# A minibinder against a Lactobacillaceae PRD domain-containing protein

The binder covered a mostly helical surface of this PRD domain-containing protein, where aliphatic and aromatic side chains lay among charged ones. All structures and binding effects were computed from modelled interfaces, not measured.

Target: MVGKLPINSKYRSAIKKLTSIVTYQLAIDIDRESLDYNRFVTHLKFFWQYMMYNNEKQSIGDLSNDMLAIIKGKKVAAYECALKIKTFIHQTYNYDLSNEDLLYMTIHIARITENTGRQHDEV

Starting binder, 83 residues: SEDERLRRLIEEEIRNLGREVGLEISEDYFRTLKSEGKYLDALLLFQGLVTLKAFAEVFPDDDAAENLRAIAEEFGVNWDEIF

The predicted pose of the binder on its target:
């Protein structure tokens, strides 16, 4: 067996459910051909891998905490959506998203959302 | 300002992430990010590169290394300098 990324029905269902949380919570129609969506799905694929098979998740840096403290106020809707994803993952997989996980989840969701109404991020 | 503080935090994290993949980040790059307003995009890029590198180390026979090379080249990062 070559070391390919394991893909099964649970994996595909999880990715579909996570993206559904975004579309439902934010009432958006995601452009599934966009760079931002493909980056988000890629992020979810590697996050799933770490959650399901990762024996250790590496360091949580102070920078992630400090960045999240600012970004959650700048990207409120995306952060609230990321918190719903955190709740879903905790309930379904008994895994708690770290502040670093929340940070990047929030940024990804914000980028997808902003494709519907914004052309430029000031940061 | 709060935006300036966020930009400095992102710059420091990009330097950390760059070191993880063997890249030294120039001040010209940060000036470009500031002028284009692309700090968050760059942060996602570098976090993605580190994630893909870590994945390739755990699953060495996966196509992840080829994907990392393609992504790095798309964003102007010299793959041969990463490894």
């Amino acid at each position: 067996m070559v070391g390919k990324l394991p893909i099964n029905s649970k994996y595909r269902s999880a990715i579909k459910k996570l993206t559904s949380i975004v579309t439902y919570q934010l009432a958006i129609d995601i452009d599934r051909e966009s760079l931002d969506y493909n980056r988000f799905v890629t992020h979810l694929k590697f996050f799933w891998q770490y959650m399901m098979y990762n024996n250790e998740k590496q360091s949580i840096g102070d920078l992630s905490n400090d960045m999240l403290a600012i970004i959650k106020g700048k990207k409120v809707a995306a952060y609230e959506c990321a918190l719903k994803i955190k709740t879903f993952i905790h309930q379904t997989y008994n895994y708690d998203l770290s502040n670093e996980d929340l940070l990047y989840m929030t940024i990804h969701i914000a980028r997808i959302t902003e494709n519907t109404g914004r052309q430029h991020d000031e940061v | 300002s709060e935006d300036e503080r966020l930009r400095r935090l992102i710059e420091e994290e990009i330097r950390n992430l760059g070191r993880e993949v063997g890249l030294e980040i120039s001040e010209d790059y940060f000036r470009t990010l500031k002028s284009e307003g692309k700090y968050l995009d760059a942060l996602l890029l570098f976090q993605g590169l580190v994630t893909l590198k870590a994945f390739a180390e755990v699953f060495p026979d996966d196509d992840a290394a080829e994907n990392l090379r393609a992504i790095a080249e798309e964003f102007g990062v010299n793959w041969d300098e990463i490894f």

Each variant was compared with the parent sequence, the best design up to that point. Changes always refer to binder residues.

## Variant 1

Leu6→Ser + Phe59→Trp + Asp62→Glu + Phe75→Leu was predicted to be strongly deleterious, yielding no reliable pose. Leu6, in helix 1, had nestled against target Met67, Ile70, Ile71, Lys74 and Val123. Small, polar serine probably covered this patch poorly, although the other changes could have contributed.

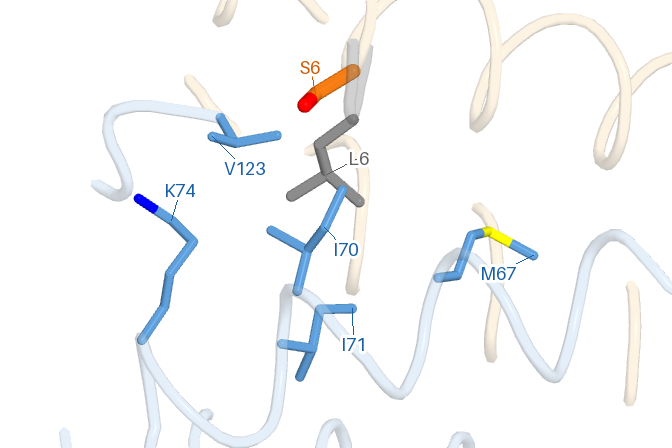
Leu6→Ser on the parent's pose near target Met67, Ile70 and Ile71, with the old side chain gray, the new orange and target residues blue. Only one of the repeated predictions is pictured each time, with dashes for its possible hydrogen bonds; the text follows the consensus of the predictions, so the two can differ.

## Variant 2

Phe55→Tyr + Ile71→Glu was predicted to be beneficial and became the parent sequence. In helix 4, Ile71 had made no stable contact, whereas glutamate formed a salt bridge with target Arg39. In helix 3, the ring at 55 traded target Leu5 and Phe46 for Tyr50 while keeping Gln49. Charge pairing plausibly helped, but neither change was tested alone.

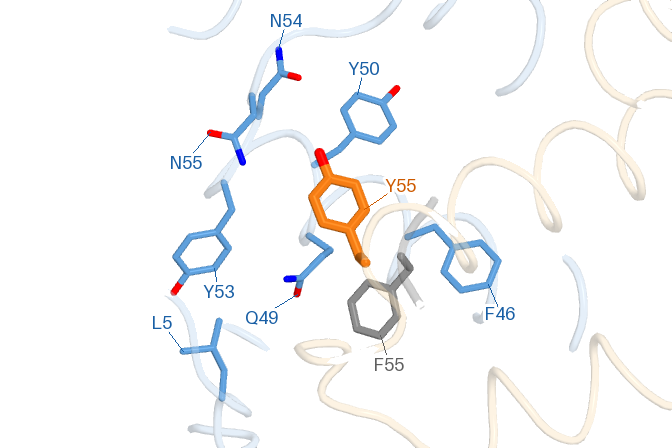
Phe55→Tyr with target Phe46, Gln49 and Tyr50.

## Variant 3

Leu44→Met + Glu71→Ile was predicted to be deleterious. Restoring isoleucine removed the salt bridge to target Arg39, consistent with an acid being useful there. Methionine, in helix 3, kept target Ile107 and His108 but exchanged Tyr104 for Arg111, and the binder shifted.

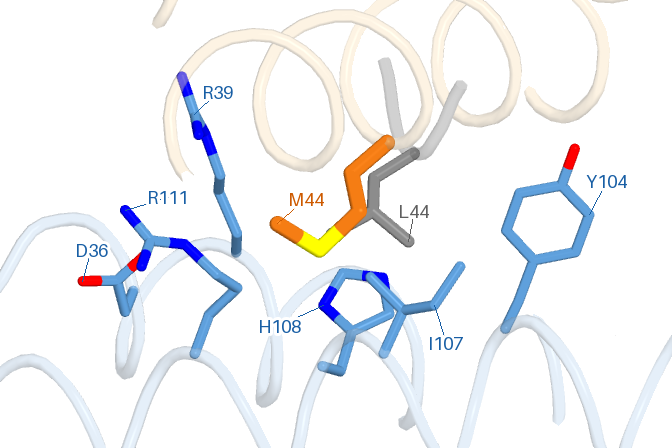
Leu44→Met with target Tyr104, Ile107, His108 and Arg111.

## Variant 4

For Arg5→Leu + Leu40→Gln, the predicted effect was strongly deleterious, with no dependable pose. Arg5 had paired with target Asp66, and Leu40 had rested on target Ile71 and Ile107. Either losing the charge or placing an amide against those isoleucines could have been costly.

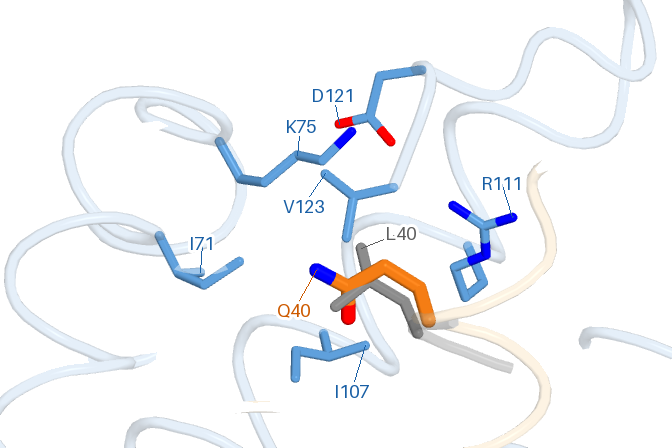
Leu40→Gln on the parent's pose near target Ile71 and Ile107.

## Variant 5

Gln47→Gly + Phe59→Ile was predicted to be neutral, so the parent stayed. Glycine gave up most of the contact with target Tyr104, while isoleucine at loop position 59 kept target Phe46 and Gln49 but lost Lys45. Neither original side chain seemed essential, though new contacts, including a salt bridge from binder Glu71 to target Arg111, may have compensated.

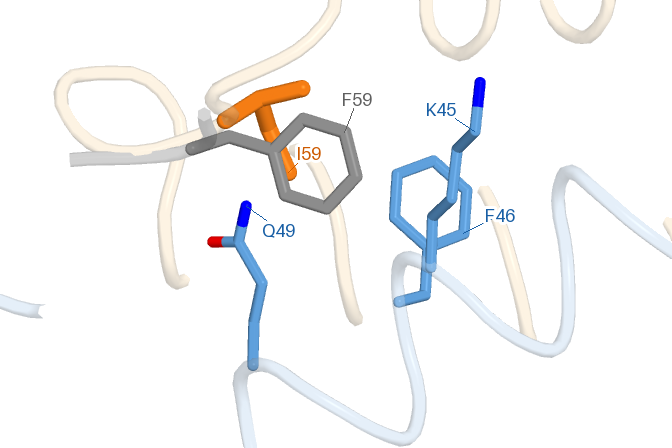
Phe59→Ile with target Lys45, Phe46 and Gln49.

## Variant 6

Ile10→Phe + Asn16→Tyr + Gly37→Asn + Leu44→Thr was predicted to be strongly deleterious. Phe10 reached target Met67 and Ile71, and Asn37 hydrogen-bonded to target Glu114. Thr44 hydrogen-bonded to target Arg39 but lost Tyr104 and Ile107. The pose moved, and binder Leu43 also left target Tyr104, suggesting that new hydrogen bonds did not make up for lost nonpolar packing.

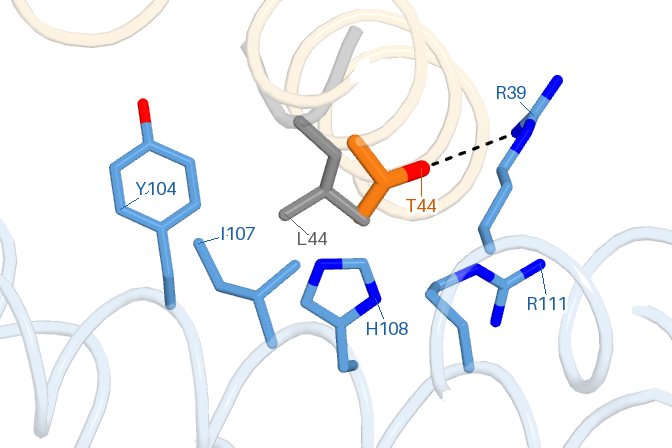
Leu44→Thr with target Arg39, Tyr104, Ile107 and His108.

## Variant 7

Leu9→Arg + Leu17→Val was predicted to be strongly deleterious, and no placement was convincing. Leu9 had lain against target Asp66 and Met67, and Leu17 against target Ile60. Despite the nearby acid, arginine may have suited the methionine poorly, and valine is both shorter and less helix-friendly than leucine.

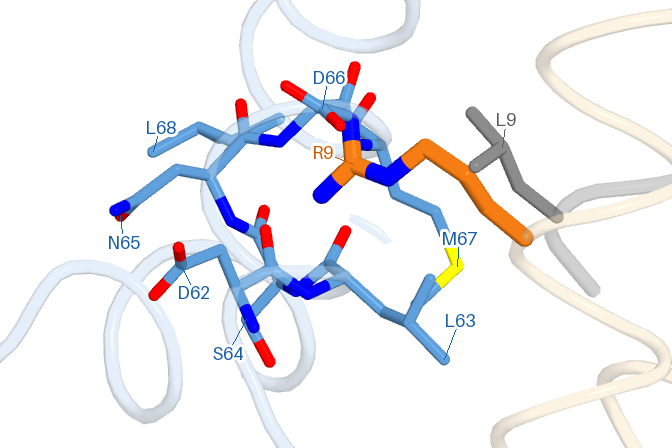
Leu9→Arg on the parent's pose near target Leu63, Asp66 and Met67.

## Variant 8

The combination Leu6→Ile + Glu20→Pro + Phe59→Asn + Glu74→Pro was predicted to be strongly deleterious. Binder Ile6 kept target Met67, Ile70 and Ile71 but lost Lys74 and Val123, while Asn59 held no lasting contact. Both prolines replaced helical residues that had only grazed the target, so backbone distortion may explain the shifted pose, in which binder Glu71 lost its packing against target Arg39.

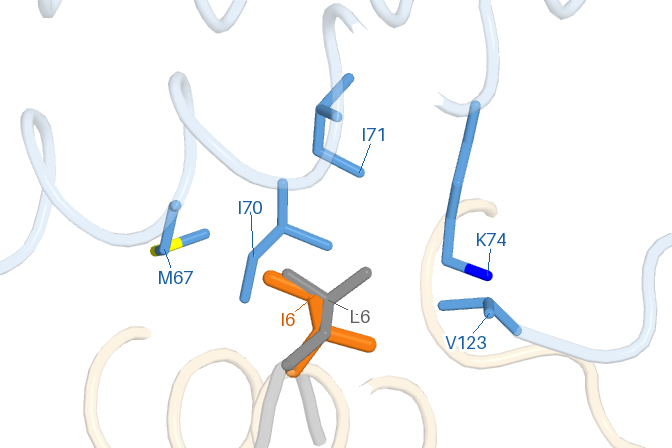
Leu6→Ile with target Met67, Ile70, Ile71 and Lys74.

## Variant 9

Leu6→Tyr + Glu12→Asp was predicted to be strongly deleterious. Tyrosine retained most of leucine's partners but lost target Met67, and the shorter Asp12 scarcely reached target Leu63. Binder Glu2 also left target Ile70. Helix 1 apparently seated less well, though these modest losses did not fully explain so large an effect.

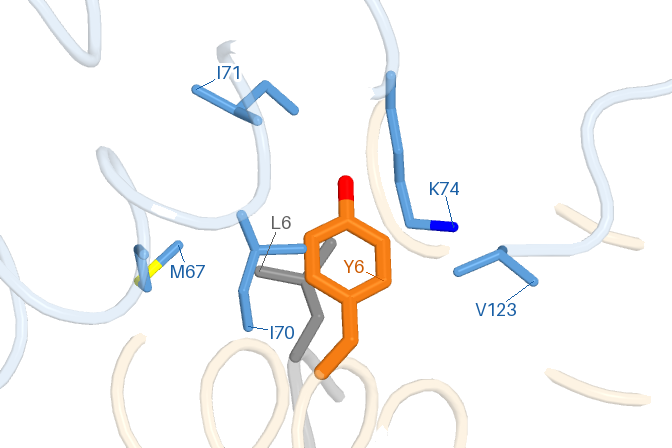
Leu6→Tyr with target Met67, Ile70, Ile71 and Lys74.

## Variant 10

Ile10→Arg + Ala64→Leu + Leu68→Ile + Glu71→Ile was predicted to be strongly deleterious, leaving the pose uncertain. In helix 4, Ala64 had touched target Thr42 and Leu68 had covered target Phe46. Extra bulk and altered branching may have spoiled that fit, alongside removal of the acid facing target Arg39.

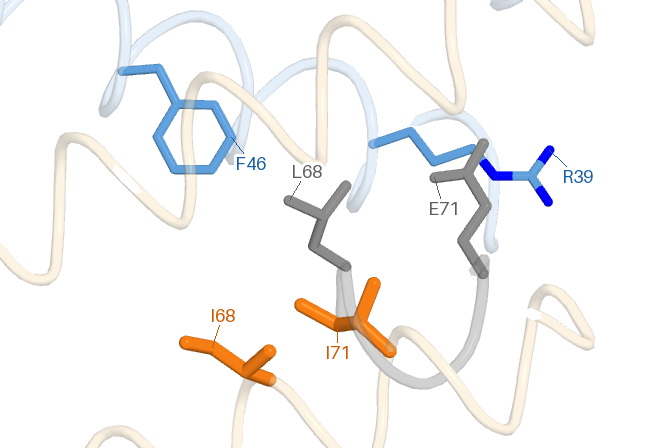
Glu71→Ile and Leu68→Ile on the parent's pose near target Arg39 and Phe46.

## Variant 11

With Asp3→Ser + Glu13→Asp + Leu43→Asp + Leu44→Ile, the predicted effect was strongly deleterious and no trustworthy complex emerged. Asp3 had formed a salt bridge with target Lys74, which serine could not replace. Both leucines had contacted target Tyr104, where burying an aspartate would likely be costly.

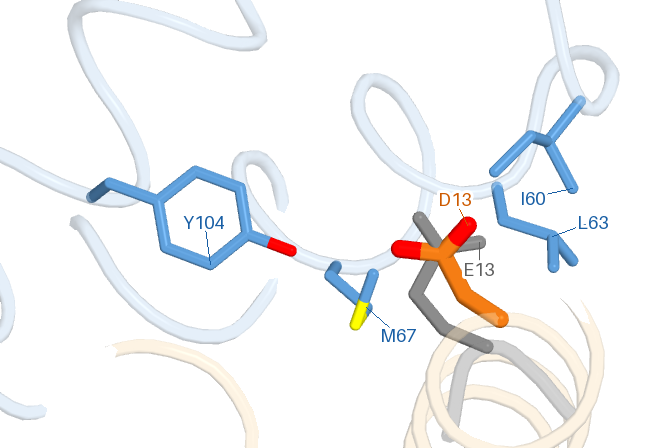
Glu13→Asp on the parent's pose near target Leu63, Met67 and Tyr104.

## Variant 12

Leu9→Pro + Asp41→Glu + Val58→Asp + Phe59→Ile was predicted to be strongly deleterious, without a credible pose. Asp41 had paired with target Arg111, and glutamate preserved the charge. Isoleucine at 59 had been tolerated in variant 5. Likelier causes were proline disrupting helix 1 beside target Met67, or aspartate replacing a nonpolar contact with target Val2 and Gly3.

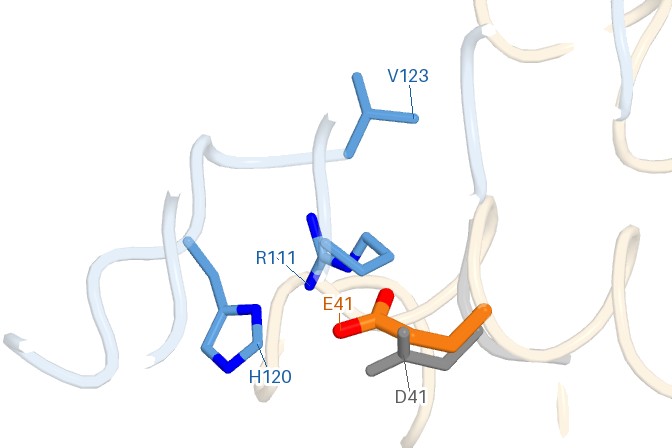
Asp41→Glu on the parent's pose near target Arg111.

## Variant 13

Leu6→Phe + Ile10→Leu + Leu43→Pro + Asp62→Glu was predicted to be strongly deleterious, and the binder could not be placed reliably. Ile10 and Asp62 had made little or no contact. Phenylalanine may have fitted poorly around target Ile70, and proline could have kinked helix 3 where Leu43 had met target Tyr104.

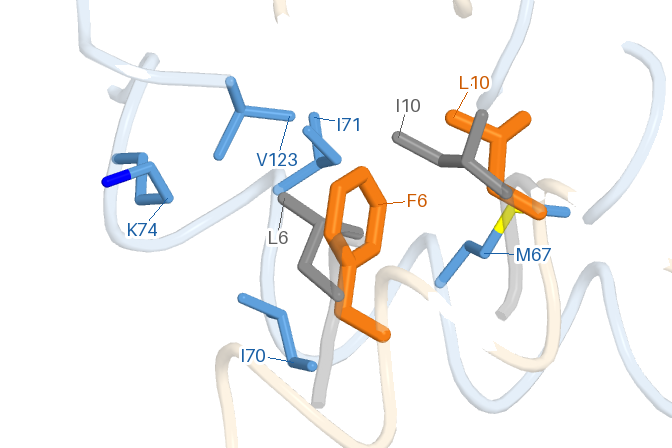
Leu6→Phe and Ile10→Leu on the parent's pose near target Met67, Ile70 and Ile71.

## Variant 14

Arg7→Leu + Glu13→Leu was predicted to be deleterious. Leu13 removed an acid near target Glu100, kept target Met67 and swapped Leu63 for Ile60. However, position 7 lost target Val123, and binder Leu6 lost both Met67 and Val123. Any relief of charge repulsion seemed outweighed by poorer helix 1 packing.

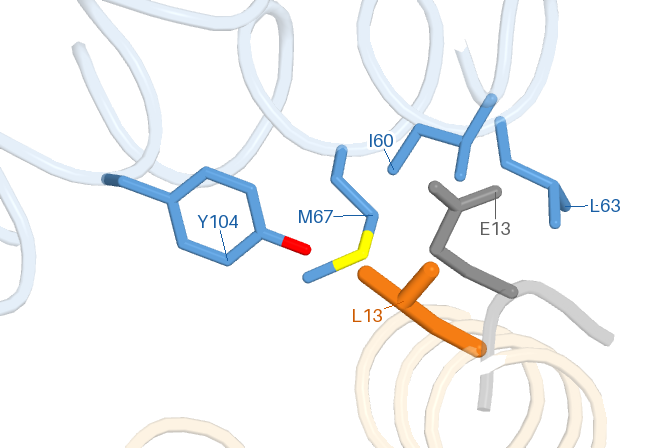
Glu13→Leu with target Ile60, Leu63 and Met67.

## Variant 15

The pair Asp61→Glu + Glu71→Phe was predicted to be deleterious. Loop residue 61 lost its salt bridge to target Lys45 despite keeping its charge, suggesting that side-chain length mattered. Phe71 settled against target Thr42 and Phe46 instead of pairing with Arg39. The new aromatic contact apparently did not repay two lost salt bridges.

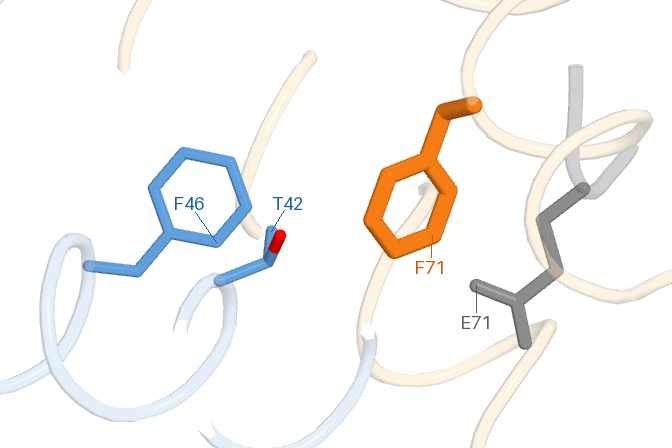
Glu71→Phe with target Thr42 and Phe46, the parent overlaid on the variant's pose.

## Variant 16

Glu2→Arg + Asp3→Glu + Leu17→Ala + Leu44→Phe was predicted to be strongly deleterious, with no well-supported pose. Phenylalanine may have crowded the site Leu44 had occupied against target Tyr104, Ile107 and His108. The other changes altered residues that had contacted target Ile70, Lys74 and Ile60, so the cause remained unresolved.

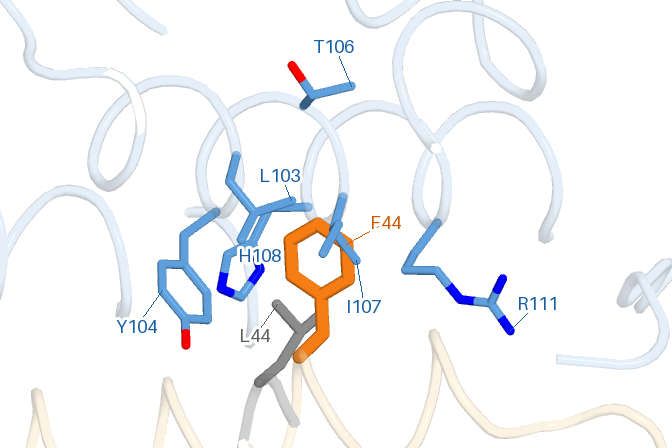
Leu44→Phe on the parent's pose near target Tyr104, Ile107 and His108.

## Variant 17

Asn16→Arg + Gly37→Ala + Gln47→Arg + Val58→Phe was predicted to be beneficial and was carried forward. Arg47 kept target Tyr104, added Tyr50 and formed a salt bridge with Glu100. Phe58 met target Tyr53 in place of valine's Val2 and Gly3, while Arg16 and Ala37 only brushed the target. Binder Glu36 also gained salt bridges to target Lys74 and Lys75. Arginine's long, charged side chain plausibly suited a site of tyrosines beside an acid, but no change was isolated.

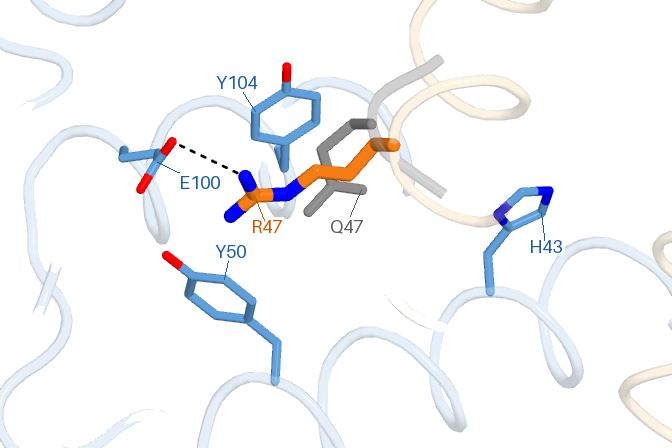
Gln47→Arg with target Tyr50, Glu100 and Tyr104.

## What the target wants

Variant 17, which inherited the changes of variant 2, was the best design overall. Its modelled interface was confident, and it was predicted to be far better than the start.

Final binder: SEDERLRRLIEEEIRRLGREVGLEISEDYFRTLKSEAKYLDALLLFRGLVTLKAYAEFFPDDDAAENLRAEAEEFGVNWDEIF

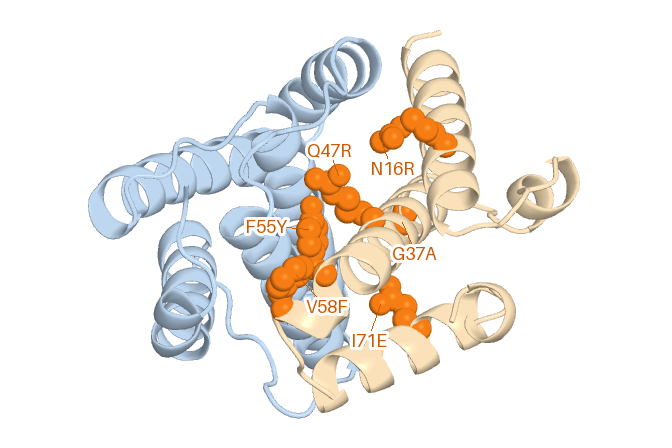
The final complex, with the target pale blue, the binder pale orange and side chains differing from the start as orange spheres.

The predictions favored a leucine-rich center: binder Leu6 and Leu9 along the target's Met67–Ile71 stretch, Leu40, Leu43 and Leu44 across target Tyr104, Ile107 and His108, and Leu52 and Leu68 on target Phe46. Aromatic residues at binder positions 55 and 58 suited target Tyr50 and Tyr53, while position 59 tolerated isoleucine.

Around that center they favored complementary charges: binder Arg47 with target Glu100, Arg5 with Asp66, Asp3 and Glu36 with Lys74, Asp41 with Arg111, and Asp61 with Lys45. Glutamate was preferred at binder position 71, although in the final model it hydrogen-bonded to target His43 and binder Glu74 supplied the salt bridge to target Arg39.

The predictions disfavored replacing Leu6, Leu9, Leu40, Leu43 or Leu44, putting proline in helices, and exchanging Glu71 for a nonpolar residue. Because every variant combined changes, these preferences remained inferences.